User: My target is a polymerase nucleotidyl transferase domain-containing protein from Eubacteriales: MVRKESEIINEIGRLVQSLKKNIKVDSVILFGSYAKGTAVEDSDVDIAVISPEFGQNPLKDKQLIYRTIIKENIEPYFEIHTFTPSELKASNSYFISEIRSTGKKICTDSV

The starting design is an 87-residue minibinder: SEEEEEAERIFDKLRGMLAFILDELDEITDEIEAEIAENPGDGELVRRLKRILRIIDAIADFLMPIYKIMIKVRERLREMFREAEQQ

Predicted complex (target, then binder):
Amino acid sequence: MVRKESEIINEIGRLVQSLKKNIKVDSVILFGSYAKGTAVEDSDVDIAVISPEFGQNPLKDKQLIYRTIIKENIEPYFEIHTFTPSELKASNSYFISEIRSTGKKICTDSV
Amino acid sequence: SEEEEEAERIFDKLRGMLAFILDELDEITDEIEAEIAENPGDGELVRRLKRILRIIDAIADFLMPIYKIMIKVRERLREMFREAEQQ
């Protein structure tokens, strides 16, 4: 079954709450098939996590994300991409431009 | 059921093992990076330590597919147990 948006938002909230124990999280952006409404049963859920603390040590960034997902028993269907606010704002990458133009910013402050 | 509870305990143990491995990789990464920072002029040592970091990176990348499979298996088992209870 295609996952419900409310379930995805809840899981993003759990991820963000745990990540905030270790880093500042500026925002999370849902993009890709779920943001466009074209998702199918086997689609990963594409999200971009935005933090000024990413990019300095990509290995540690990856380790933090994987550790958080596994320790908190978070659903493994997220395809997680990490960017700084500067990269999101200024990059000429087609990939990042697509995130900027079609992504849905997810509010996690009320959780 | 007793079988259902056993399956859940096994999955929690396996998840804990994966988390333990990631905790150890995180600590080892810190130690290697500190050694590199203390010896910037020892090119051979730095190259060997960076090779180890690449191996650590590969191990971390491998753990996510394992976790995905574990979750899929757990969900299938939960479905089987639920169906058995309805009969």

How does it sit?

Advisor: Every structure and binding effect here is calculated, not measured. Two binder helices lie against the target helix spanning L59 to K71 and the loop after it. On the first, D23, D26 and D30 form salt bridges with the target's K60, R67 and K71. On the second, M64, Y67 and I71 cover the target's Y66, I69, I70 and P76. This design is our first reference.

User: Is binding gained or reduced with the binder substitutions D26→L and R74→Y?

Advisor: Reduced, and sharply, in the prediction. Leucine touches the target's K60 and Q63 but cannot replace the aspartate's salt bridges to K60 and R67. Y74 also gives up a hydrogen bond to target N73. Either loss could be responsible.

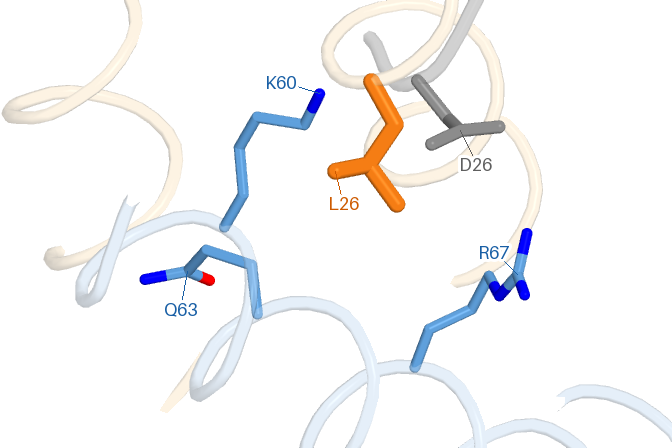
D26→L beside target K60, Q63 and R67, with the old side chain gray, the new one orange and target residues blue. Throughout, dashed lines are the polar contacts of just the one model drawn; some don't hold up in repeat predictions, and the text doesn't count them.

User: Would you keep the variant with L22→A and E75→R, or drop it?

Advisor: Keep it; predicted binding improves, and it becomes the reference. Alanine lets go of target Y66 but still meets R67. Binder position 75, previously without a steady partner, now forms a salt bridge with the target's own E75. That charge match may explain the gain, though neither substitution is tested alone.

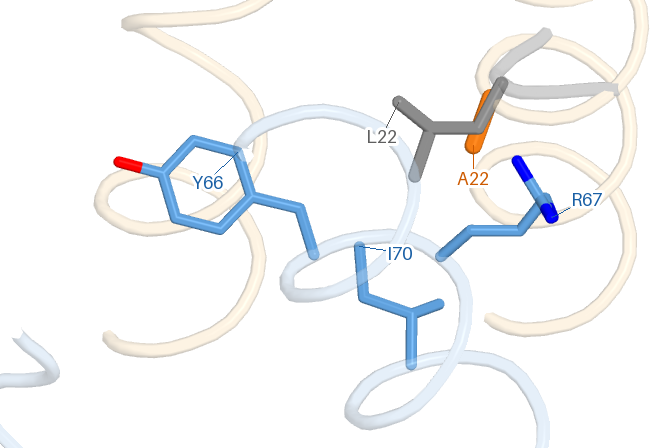
L22→A with target Y66, R67 and I70.

User: Is R15→S with K68→I an improvement or a regression over the reference?

Advisor: A large predicted regression. R15 hydrogen-bonds to the backbone of target I70 and K71, at the helix end, while the short serine holds nothing. Position 68 moves from target P76 to Y66, and the binder adopts a different pose, suggesting a lost anchor.

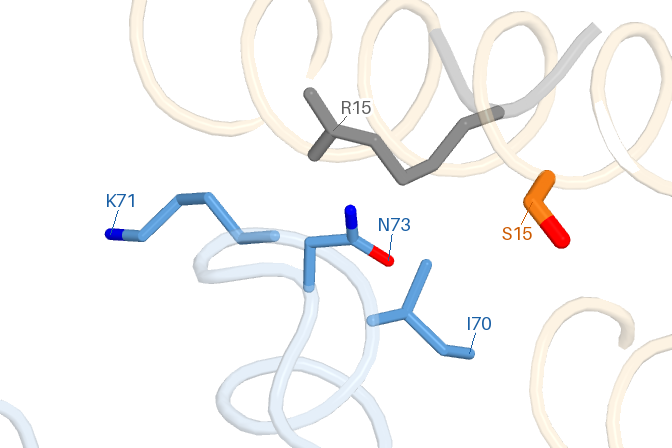
R15→S with target I70, K71 and N73.

User: Do K13→E, A60→T and I71→L improve binding, or are they a liability?

Advisor: They improve computed binding, so all three enter the reference. Alanine only grazes target Y66, whereas threonine nestles against K62, Q63 and Y66. L71 trades target P76 for E75 and Y77, and binder M64 and K68 also reach Y77. Position 13 has no steady contact either way, so a closer fit at 60 or 71 is the likelier cause.

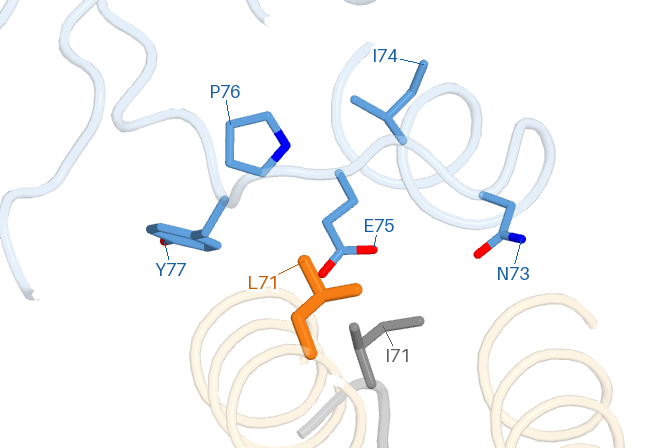
I71→L with the target loop from N73 to Y77.

User: Determine whether binding rises after E33→Q and T60→Y.

Advisor: No, it is predicted to fall. Q33 preserves the hydrogen bond to target N57. Y60 reaches target R67 but leaves K62, and binder L63 loses target Y66. The ring may be too bulky here.

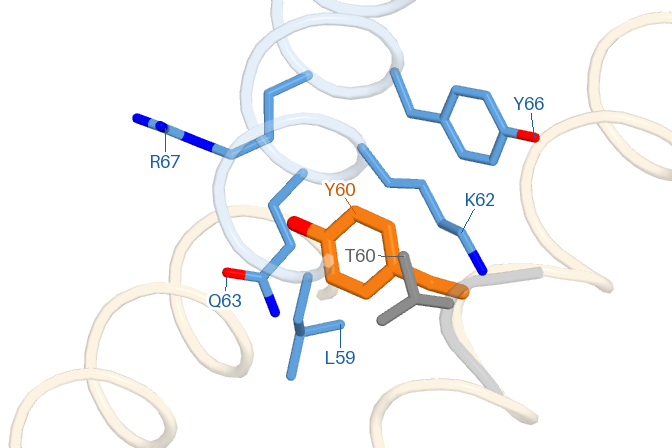
T60→Y with target L59, K62, Q63, Y66 and R67.

User: Is binding gained or reduced with D57→E, D61→F and L71→F?

Advisor: Reduced, according to the model. Both aspartates form salt bridges with target K62, and neither replacement does, although F61 rests against it. F71 exchanges target Y77 for P76. Leaving the lysine without its acidic partners plausibly contributes.

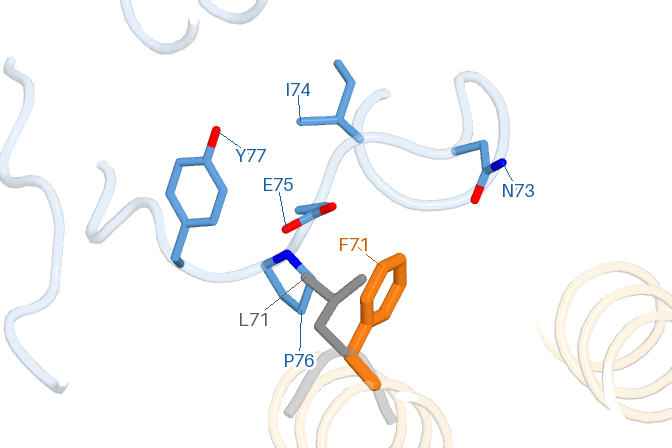
L71→F with target N73, I74, E75, P76 and Y77.

User: Would you keep or drop R15→Y, D23→Y and D26→Q?

Advisor: Drop them; modelled binding suffers. All three new side chains merely brush the target. Gone are R15's hydrogen bonds to the target backbone and the aspartates' salt bridges to target K71, K60 and R67.

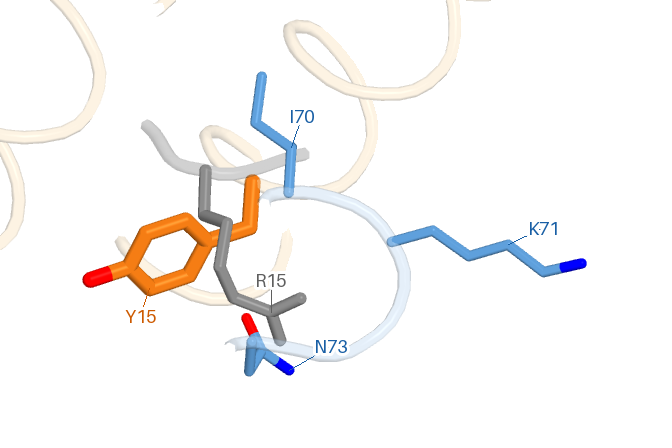
R15→Y with target I70, K71 and N73.

User: How does A22→W with L71→H compare with the reference: improvement or regression?

Advisor: A severe regression in predicted binding. Tryptophan leaves target R67 for Y66 and I70, while binder T60 and L63 each lose a contact, perhaps through crowding. Histidine, more polar than leucine, swaps target Y77 for P76.

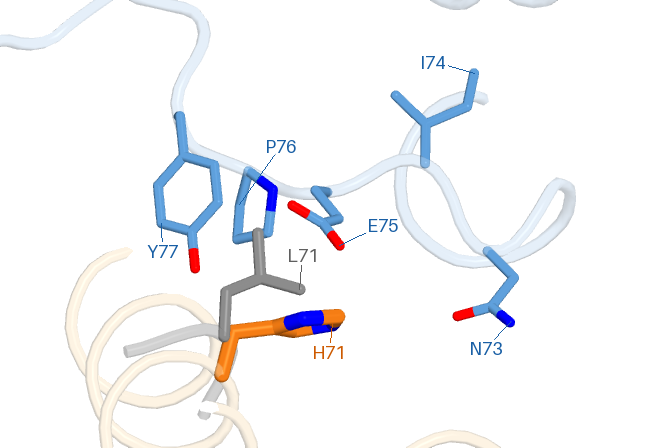
L71→H with the target loop from N73 to Y77.

User: Do Y67→K, L71→N and R75→Y help binding, or are they a liability?

Advisor: They are an expected liability. Binder K67 and N71 hydrogen-bond to target N73 and E75, but abandon I69, I70 and Y77. Binder R75, which in the reference bonds to the backbone of target M1, becomes a tyrosine with no lasting contact. The new polar bonds apparently fail to repay the lost hydrophobic cover.

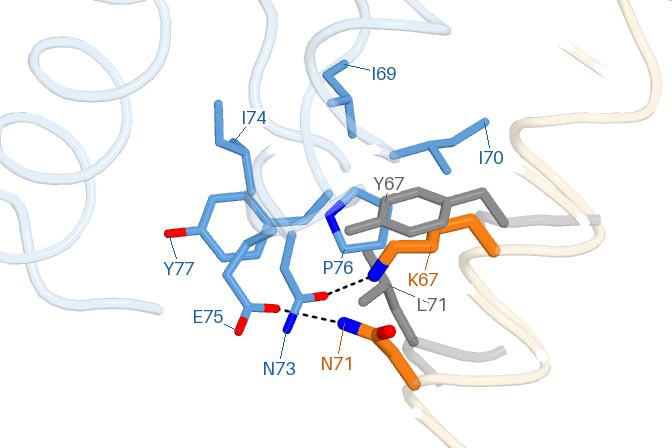
Y67→K and L71→N with target I69, I70 and N73 through Y77.

User: Does binding rise after D23→S and D61→T?

Advisor: No, the prediction has it falling. Serine loses the salt bridge to target K71, and threonine reduces the one with K62 to a hydrogen bond. Neutral hydroxyls seem poor substitutes for acids facing these lysines.

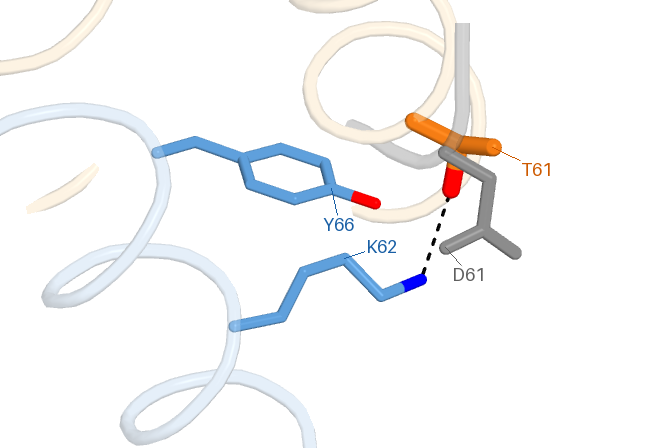
D61→T with target K62 and Y66.

User: Is binding gained or reduced with F11→Y and T60→M?

Advisor: Predicted binding is reduced. Where phenylalanine skims target N73, tyrosine adds a hydrogen bond. But M60, like Y60 earlier, loses target K62, and binder L63 again parts from Y66. The site may prefer a compact side chain.

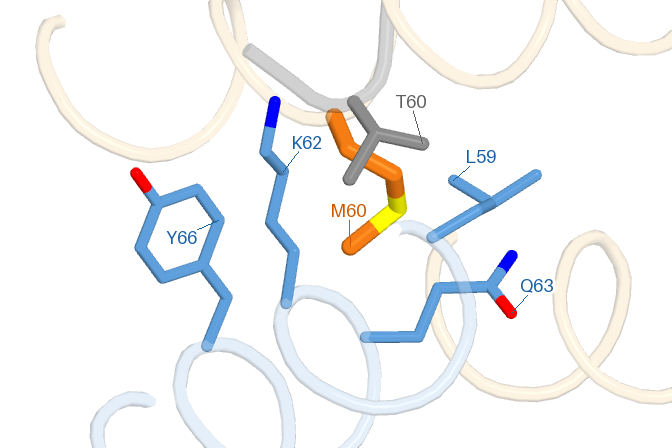
T60→M with target L59, K62, Q63 and Y66.

User: Keep or drop R15→H, L18→M and E79→I?

Advisor: Drop them; computed binding weakens. Histidine retains the backbone bond to target I70 but not K71. M18 meets I70 as leucine does, and I79 removes a negative charge near target E41. That relief should help, so the missing bond or the loosened contacts with target Y77 may outweigh it.

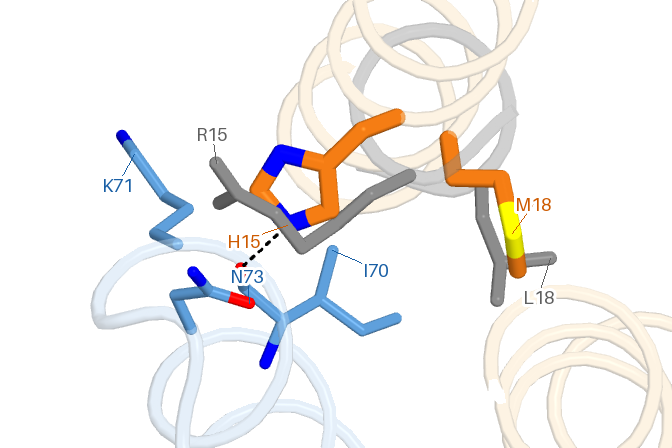
R15→H and L18→M with target I70, K71 and N73.

User: Is F11→Y with D26→N an improvement or a regression?

Advisor: A regression, as modelled. Y11 again bonds to target N73. Asparagine hydrogen-bonds to target Q63 and R67 but forfeits both salt bridges. It is nearly aspartate's shape, which suggests that charge matters at 26, though Y11 could share the blame.

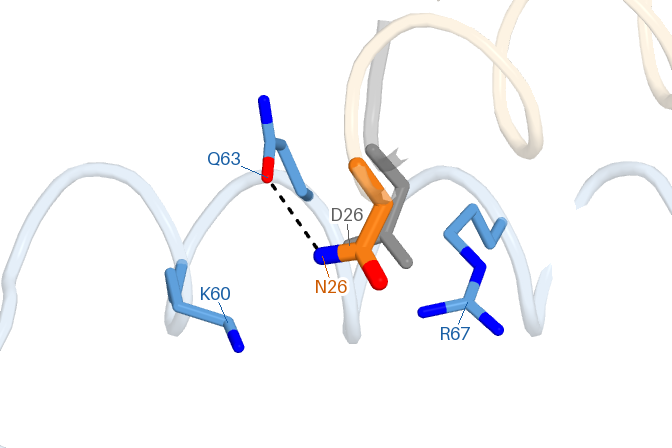
D26→N with target K60, Q63 and R67.

User: Does F11→Y with L25→I improve binding, or is it a liability?

Advisor: It is a predicted liability. The bond from Y11 to target N73 returns, but I25 loses the backbone hydrogen bond that L25 makes with target Q63. Every design with Y11 also separates binder M64 from target Y77, so its extra bond may come at a price.

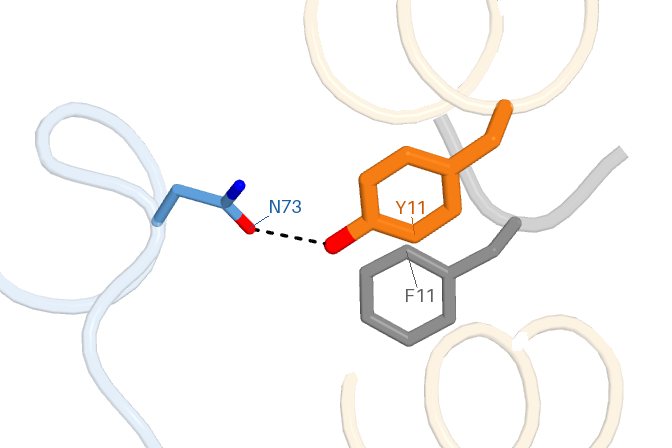
F11→Y with target N73.

User: Determine whether binding rises after T29→E and R78→N.

Advisor: No, it falls steeply in the prediction. Threonine fits against target L59 and K60 and hydrogen-bonds to Q63; the longer glutamate makes only glancing contact, despite the nearby lysine. N78 loses the salt bridge to target E75, and the pose shifts, possibly because both ends of the interface loosen.

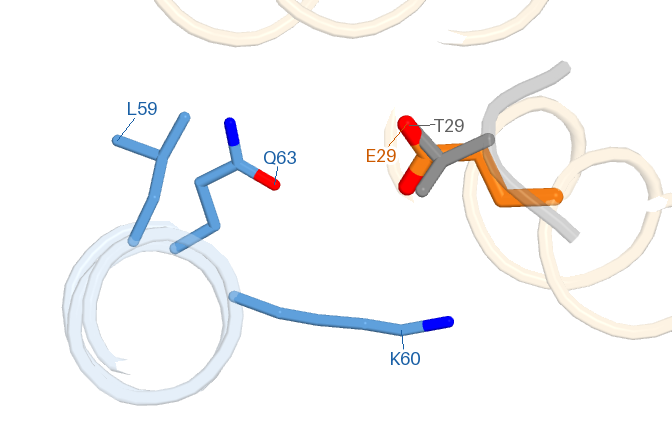
T29→E with target L59, K60 and Q63.

User: Is binding gained or reduced with I56→K and M64→L?

Advisor: Greatly reduced in the prediction, with no reliable placement of the binder. In the reference, I56 lightly touches target L59 and Q63, and M64 lies among Y66, I69 and Y77. A charge at 56 or a branched side chain at 64 might disrupt the fit, but there are no dependable new contacts to tell which.

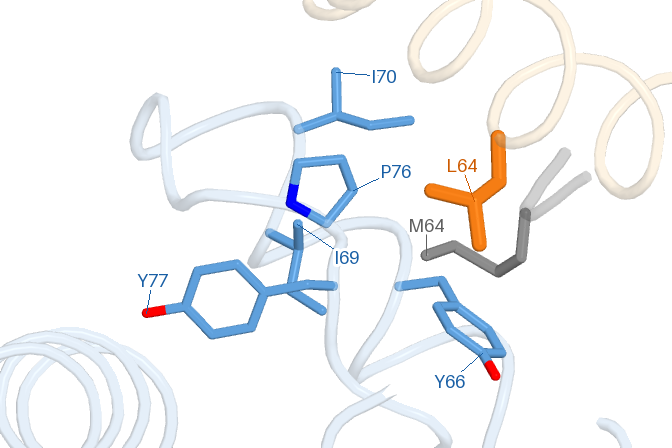
M64→L with target Y66, I69, I70, P76 and Y77.

User: Which design is best overall?

Advisor: The reference carrying K13→E, L22→A, A60→T, I71→L and E75→R. Its predicted binding is far better than the start's, and its interface is modelled with confidence: SEEEEEAERIFDELRGMLAFIADELDEITDEIEAEIAENPGDGELVRRLKRILRIIDAITDFLMPIYKIMLKVRRRLREMFREAEQQ

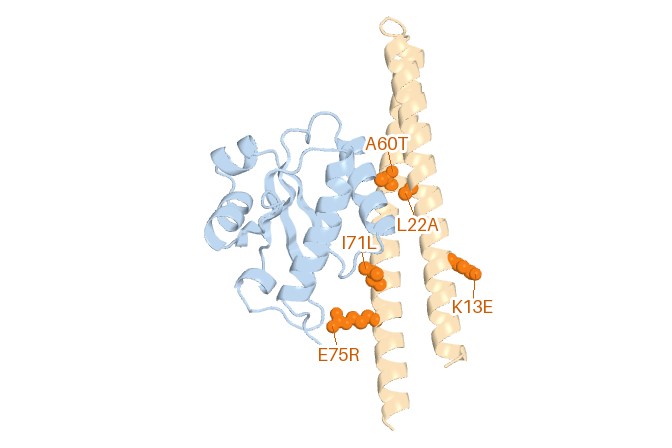
The final complex, with the target pale blue, the binder pale orange and side chains that differ from the start as orange spheres.

User: What does this target want from a binder?

Advisor: The predictions favor acids at binder positions 23, 26, 57 and 61, facing the target's K71, K60, R67 and K62. They favor arginine at 15 for the backbone at the end of the target helix, and at 74, 75 and 78 around the target's N73, E75 and N-terminus. Binder M64, Y67 and L71 supply hydrophobic cover for target Y66, I69, I70 and Y77, with compact A22, T29 and T60 where the helices meet.

They disfavor neutralizing those acids, replacing R15, adding bulk at 22 or 60, and putting rings or polar groups at 71. Because the substitutions all come in groups, each single-position preference remains an inference.